Edits to a minibinder for a bacterial KaiB domain

A loop leucine, ringed by binder side chains in the starting model, was the most distinctive residue of the site on this bacterial KaiB domain-containing protein. Around it lay a short strand, some nonpolar helix surface and several arginines. The binder was a 75-residue miniprotein. Every structure and binding effect described here was computed, and none was measured.

Target sequence: MTGYSFRLFVAGESERSSAAEANLRALAGSRLSGGYELEVVDVVARPGLAEELRVLATPTVVRLLPLPQVRVIGDLSDPLRAAFALGLPDEPQEVREKKEEADGDRHHKEAHGD

Starting binder: MKKKLLKKLFKKFKKLMEKQPKGLFFNPPEEIYEAQEELQKEVKKKTGKPFFFEQPEEGESIGEVLDKYKKIILK

Co-folded model of the target and the binder:
Amino acid sequence: MTGYSFRLFVAGESERSSAAEANLRALAGSRLSGGYELEVVDVVARPGLAEELRVLATPTVVRLLPLPQVRVIGDLSDPLRAAFALGLPDEPQEVREKKEEADGDRHHKEAHGD
Amino acid sequence: MKKKLLKKLFKKFKKLMEKQPKGLFFNPPEEIYEAQEELQKEVKKKTGKPFFFEQPEEGESIGEVLDKYKKIILK
């Protein structure tokens, strides 16, 4: 029923693993209004599962659905690249409008003594 | 001795990984998976468990990370 399913492979409780999970949840949450499924897998606890999906490094997110499967290595700290790599749709109109307002304010540059 | 083979497999895997785009990378070529599988087979023989590496930090190369793991595994 859901259109997107992810599996995030991490190694214990590193800062990069925590960042990857947070970044993935933020990215998917803002772009997948219909929801998504996410399972976090610790490769130390379940190395066979990581081998089965051919995980090279941690953190790695595997998009299991929609097909074809996509693997993205890294902590997803660049949201535009991560969204493109995972094949995520654009942000909903409401979220995009808030970002454009912030960019527009910054683009107008304050007219103060710079 | 198995160390010579393991060093060779690390070198092969490292060269393939160094050719990949830095930072975020997806859908690695089959050649990388094949090299990883060969390396994992020998690592598991030596250590009893598979090898996984963490993504490099900013300013750190994939080669530097892999060299650290190679040192650990070859000890």

That leucine was target L56. The binder met the site with its second helix and the loops on either side. The loop around binder F25 paired its backbone with the target strand R71 to I73, and the loop around binder F53 ran along target L56 to T58. The starting design served as the first lead, and each mutant was made from the current lead and compared with it.

Mutant 1. The edits were E to R at position 30, P to A at position 56 and E to V at position 57. Binder E30, in the second helix, had a salt bridge with target R54. In the later loop, binder P56 grazed target R16 and binder E57 formed a salt bridge with it. For binding to the target, the set was predicted to be detrimental. No reliable pose emerged, so new contacts could not be read. Removing acidic partners from both arginines was a plausible cause, though no edit could be singled out.

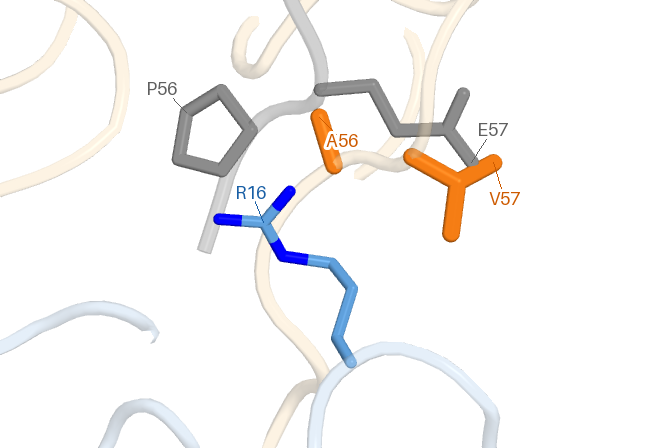
E to V at position 57 and P to A at position 56 near target R16, with old side chains gray, new ones orange and target residues blue. Each close-up shows one of several predicted models, with close polar atoms joined by dashes; the description keeps to bonds found in a majority of the models.

Mutant 2. The edits were Y to E at position 33 and P to Q at position 56. Binder Y33, in the second helix, lay against target R54, L56 and R71, while binder P56 only brushed target R16. The pair weakened predicted affinity, and the binder again could not be placed with confidence. Glutamate might seem suited to the arginines, but it lacks a ring to cover the leucine. Losing the stiff proline, as in mutant 1, may also have mattered.

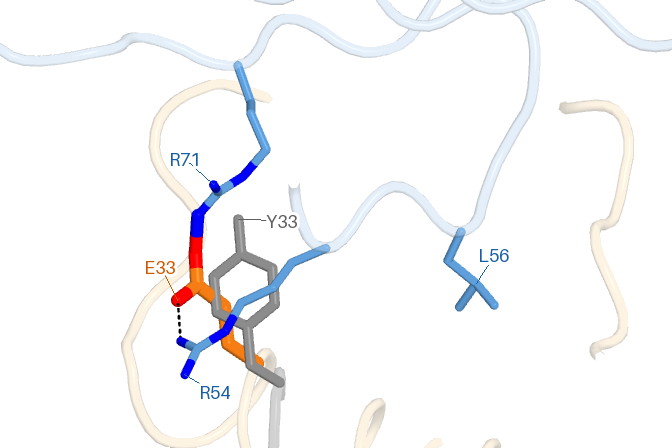
Y to E at position 33, with target R54, L56 and R71.

Mutant 3. The edit was Q to H at position 36, in the second helix. Binder Q36 hydrogen-bonded to the backbone of target V55 and rested on target L56. With this edit, the binder was expected to grip about as tightly as the current lead. Histidine kept the leucine contact without the hydrogen bond. Binder F53 gained a backbone bond with target L56 and binder F52 reached that residue, while binder F13 left it and binder P50 left target E51. Gains and losses apparently cancelled, and the edit was set aside.

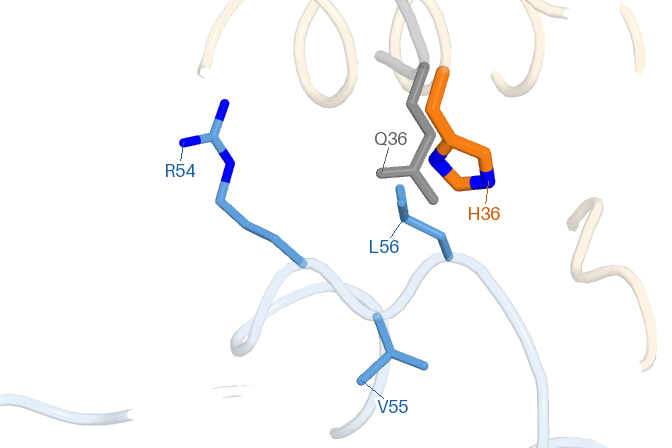
Q to H at position 36, with target R54, V55 and L56.

Mutant 4. The edits were F to L at position 25, P to I at position 28 and Q to H at position 36. Binder F25 bonded backbone to backbone with target I73 and leaned on it. Binder P28, in the same loop, touched target L56, as did Q36 alongside its bond to target V55. Modeling suggested that the binder gained a great deal of affinity, and this mutant became the current lead. Binder L25 kept the backbone bond, I28 took over the packing on target I73, and H36 stayed on target L56. Binder L24 reached target G74, Y33 hydrogen-bonded to target R71, and F53 made a backbone bond with target L56. Binder N27 lost its backbone bond to target R71, and F13 and I32 drew back from target L56. Since histidine alone had been neutral, the loop edits probably mattered, perhaps by reseating the loop on the strand.

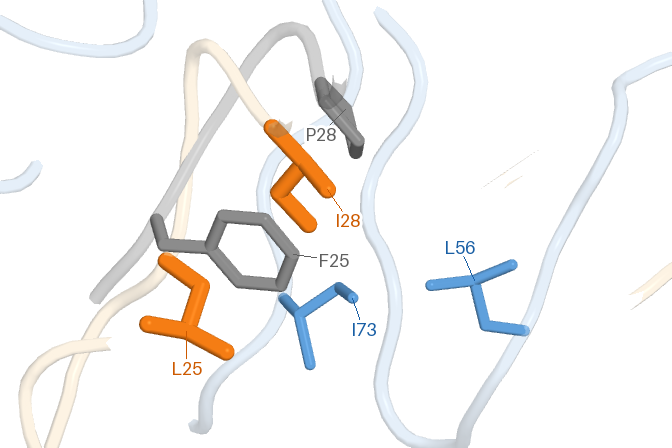
F to L at position 25 and P to I at position 28, with target L56 and I73.

Mutant 5. The edit was Q to L at position 55. This binder loop residue had a backbone bond with target T58 and touched target I73. For this mutant, predicted binding persisted essentially unchanged. Leucine made the same contacts, and binder E54 settled against target A11. A nonpolar side chain seemed tolerated here without being an advantage in itself. The edit was not kept.

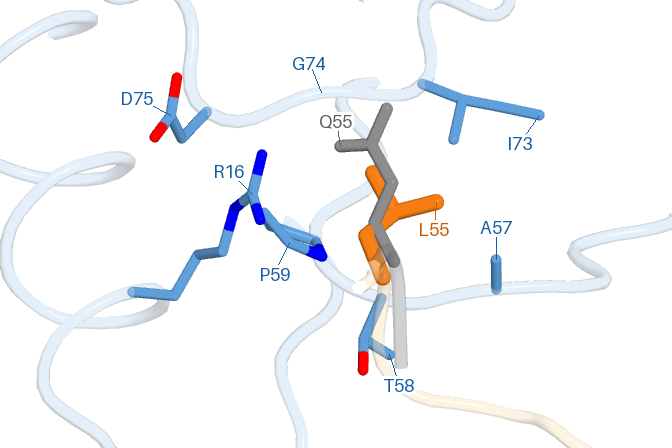
Q to L at position 55, with target R16, A57 to P59 and I73 to D75.

Mutant 6. The edit was L to F at position 25, restoring the starting residue. Binder L25 held target I73 through its backbone. For binding to the target, the reversal was computed to be detrimental. The ring added packing on target I73, but binder L24 lost target G74 and binder Y33 lost its hydrogen bond to target R71. The bulkier residue probably displaced its neighbours, which suggested that leucine had supplied part of the gain in mutant 4.

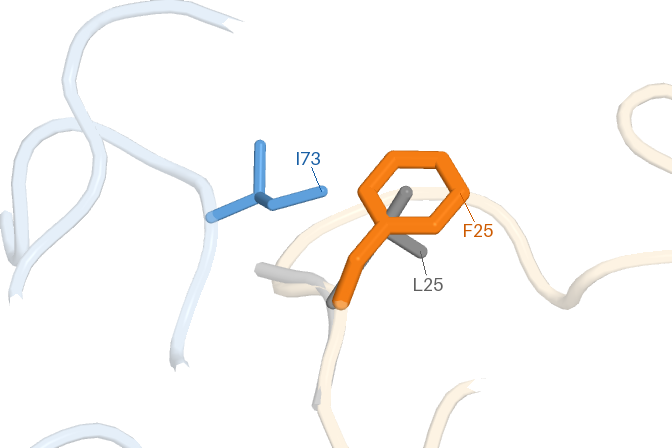
L to F at position 25, with target I73.

Mutant 7. The edits were E to N at position 37 and F to L at position 53. Binder E37, in the second helix, formed a salt bridge with target R54. Binder F53 covered target L56 and A57, with backbone bonds to target L56 and T58. Together the edits lowered predicted affinity. Asparagine found no lasting partner, and leucine kept the backbone bonds but packed only on target A57. Binder E54 and Q55 engaged target R16 and L25 touched target I73, while binder L24 and I28 lost their packing on target G74 and I73. Either the missing charge or the thinner cover over target L56 could have been responsible.

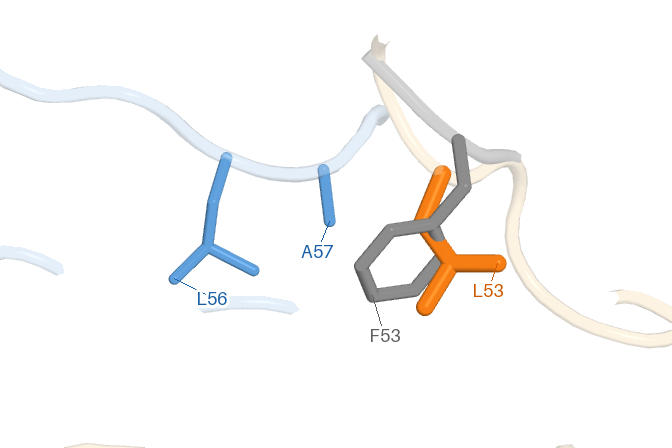
F to L at position 53, with target L56 and A57.

Mutant 8. The edits were E to Q at position 30 and E to D at position 54. Binder E30 paired with target R54, and binder E54, in the later loop, skimmed target A11 and T58. Once both were made, the binder was expected to grip more loosely than the current lead. Aspartate hydrogen-bonded to target T58 and binder I28 touched target L56, but glutamine hardly reached target R54. The amide resembles glutamate in size and lacks its charge, so the lost salt bridge was the likelier cost.

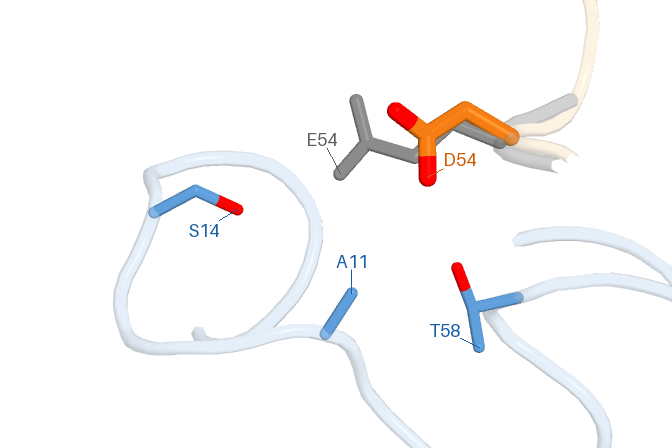
E to D at position 54, with target A11, S14 and T58.

Mutant 9. The edits were F to Y at position 26 and E to R at position 30. Binder F26, in the earlier loop, sat on target V72, F84 and A85, and binder E30 was bridged to target R54. Modeling suggested that the binder lost affinity. Tyrosine occupied the same patch, whereas arginine made no stable contact. Binder I28 gained target L56, and Y33 lost its hydrogen bond to target R71. Suspicion fell on placing a positive charge beside target R54.

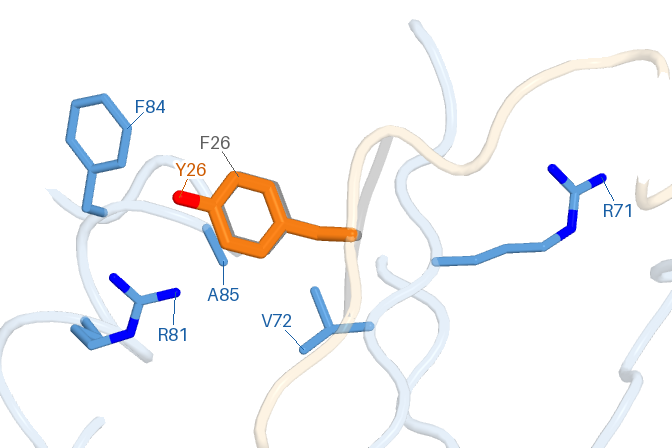
F to Y at position 26, with target R71, V72, R81, F84 and A85.

Mutant 10. The edits were F to Y at position 26 and Q to I at position 55. Binder F26 rested on target V72, F84 and A85, while Q55 touched target I73 and bonded to the backbone of target T58. For this mutant, predicted binding improved, and it became the current lead. Tyrosine preserved the ring's contacts. Isoleucine kept the backbone bond and now packed on target R16, P59 and G74. Its branch close to the backbone may have fitted a spot that leucine had not reached in mutant 5, although the benefit could not be divided between the edits.

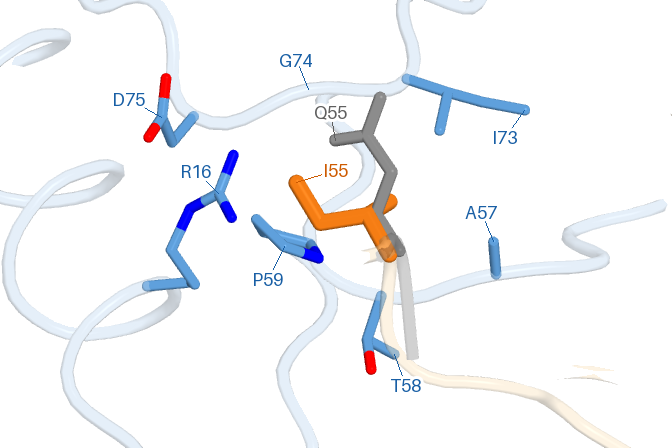
Q to I at position 55, with target R16, A57 to P59 and I73 to D75.

Mutant 11. The edits were K to S at position 2, Y to I at position 33 and I to L at position 55. Binder K2, in the first helix, had no regular target partner. Binder Y33 spanned target R54, L56 and R71, hydrogen-bonding to the last, and I55 lay on target R16, P59 and G74. For binding to the target, the combination was predicted to be detrimental. Serine stayed clear of the interface, and I33 retained only target R54. Binder L55 kept target R16 and the backbone bond but traded target P59 and G74 for A57 and I73. Binder L24 also lost target G74. Both the missing ring and the shifted packing were plausible causes.

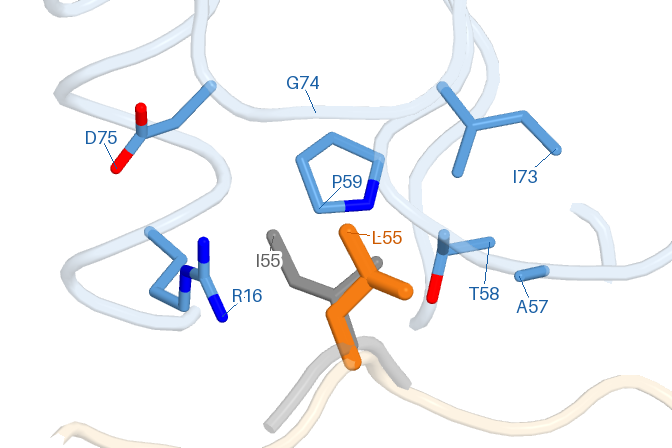
I to L at position 55, with target R16, A57 to P59 and I73 to D75.

Mutant 12. The edit was Q to S at position 40, where the binder's second helix made only glancing contact with target E51. The edit improved predicted affinity, and the mutant became the current lead. Serine was just as marginal a contact, but binder P50 now packed on target E51 and binder L25 on target I73. The smaller side chain may have let the binder settle closer, though its own contacts did not explain the gain.

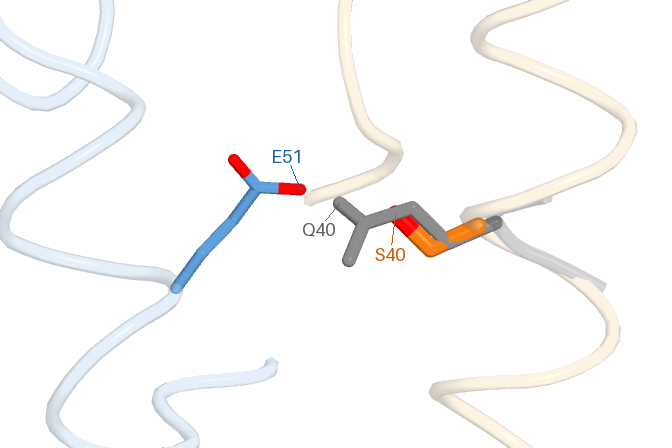
Q to S at position 40, with target E51.

Mutant 13. The edit was L to D at position 25. Binder L25 both packed on target I73 and bonded to its backbone. With aspartate there, the binder was expected to grip more loosely than the current lead. The backbone bond survived without the packing. Binder I28 moved onto target I73, and L24 lost target G74. A short, charged side chain probably made a poor neighbour for the target's isoleucine.

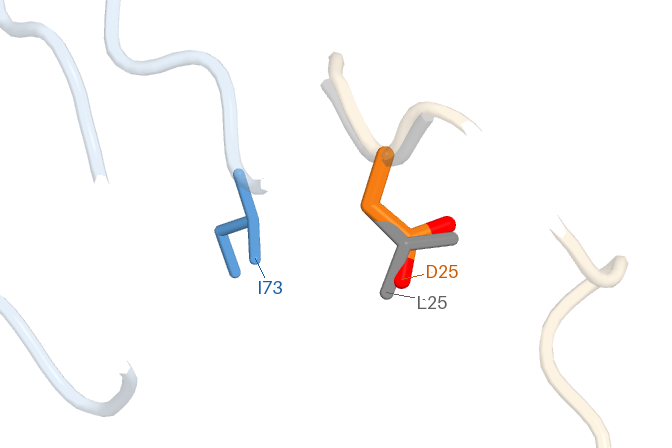
L to D at position 25, with target I73.

Mutant 14. The edits were L to F at position 25, F to W at position 52 and I to F at position 55. Binder L25 lay on target I73, and I55 on target R16, P59 and G74. Binder F52, in the later loop, filled a pocket of target V43, P47, A50, V55 and L56. Modeling suggested that the binder lost a great deal of affinity. Tryptophan reached the whole pocket and hydrogen-bonded to the backbone of target V55. Binder F25 stayed on target I73, joined by I28, while F55 shifted its packing to target A57 and I73. Binder L24 lost target G74, P50 lost target P47, and F53 lost its backbone bond with target L56. The combined bulk probably pushed neighbours out of place.

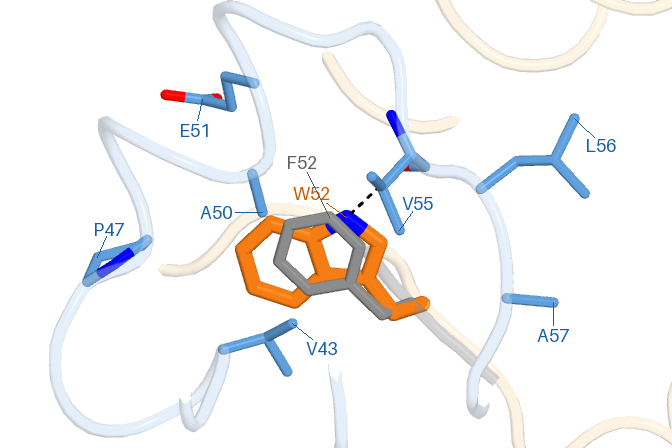
F to W at position 52, with target V43, P47, A50, E51, V55, L56 and A57.

Mutant 15. The edit was F to E at position 52, where the binder's ring sat among target V43, P47, A50, V55 and L56. For this mutant, predicted binding deteriorated sharply. Glutamate touched only target L56, and binder L25 lost its packing on target I73. This lone edit marked F52 as an anchor, presumably because a charged side chain could neither fill the nonpolar pocket nor be buried there cheaply.

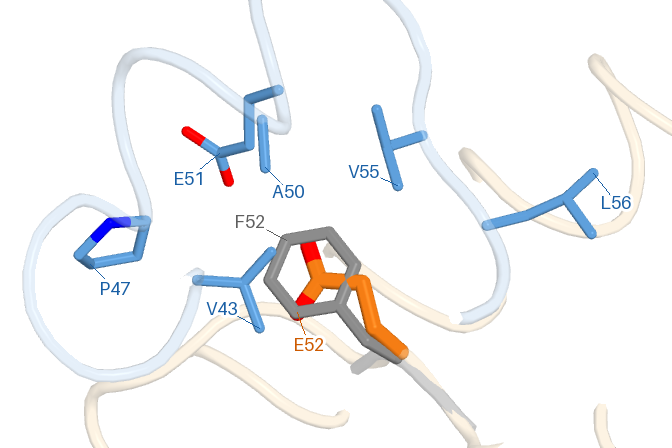
F to E at position 52, with target V43, P47, A50, E51, V55 and L56.

Mutant 16. The edits were E to F at position 34 and E to Y at position 57. Binder E34, in the second helix, grazed target R54, and binder E57 by now only brushed target R16. For binding to the target, the pair was computed to be neutral. Phenylalanine remained peripheral, and tyrosine lay against target R16. Neither glutamate had held a salt bridge in the current lead, which may explain why they were expendable. The edits were not carried forward.

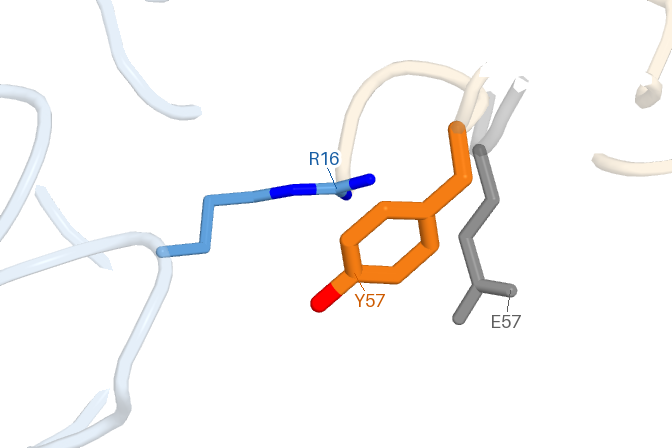
E to Y at position 57, with target R16.

Mutant 17. The edits were I to L at position 32 and F to Y at position 52. Binder I32, in the second helix, scarcely touched target L56, and F52 occupied the pocket of target V43, P47, A50, V55 and L56. The pair greatly weakened predicted affinity. Tyrosine lost target P47. Binder L32 and F13 packed on target L56 while F53 stopped doing so. Binder I28 and I55 gained target I73, but L24 lost target G74 and P50 lost target E51. The added hydroxyl may have suited the nonpolar pocket poorly, although an effect of the leucine could not be excluded.

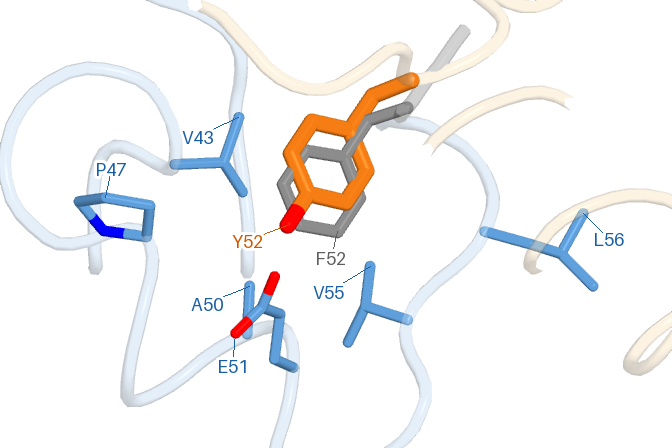
F to Y at position 52, with target V43, P47, A50, E51, V55 and L56.

The best design overall was mutant 12, with a confidently modelled interface and predicted binding far better than that of the start. It carried F to L at position 25, F to Y at position 26, P to I at position 28, Q to H at position 36, Q to S at position 40 and Q to I at position 55.

Final binder: MKKKLLKKLFKKFKKLMEKQPKGLLYNIPEEIYEAHEELSKEVKKKTGKPFFFEIPEEGESIGEVLDKYKKIILK

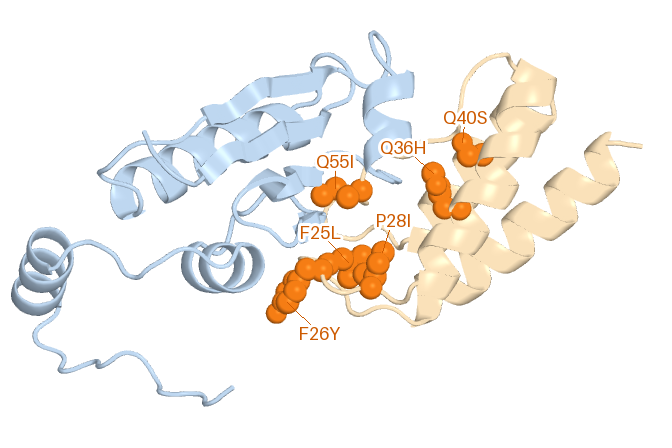
The whole final complex, with the target pale blue, the binder pale orange and side chains that differ from the start as orange spheres.

For this target, the predictions favored two binder loops held by backbone hydrogen bonds, from position 25 to target I73 and from positions 53 and 55 to target L56 and T58. The clearest side-chain preferences were phenylalanine at binder position 52, in the pocket around target V43 and V55, and leucine at position 25. The best models also had rings at binder positions 33, 36 and 53 around target L56, an aromatic at 26 on target V72, F84 and A85, leucine at 24 reaching target G74, isoleucine at 55 against target P59, and a small serine at 40. At the rim, binder E30 and E37 paired with target R54, and binder K44 with target E51.

The predictions argued against charge at binder positions 25 and 52, and against phenylalanine at 25. With less certainty, because those edits came in groups, they also disfavored larger rings at 52, a ring at 55, losing the rings at 33 or 53, and removing either acidic partner of target R54.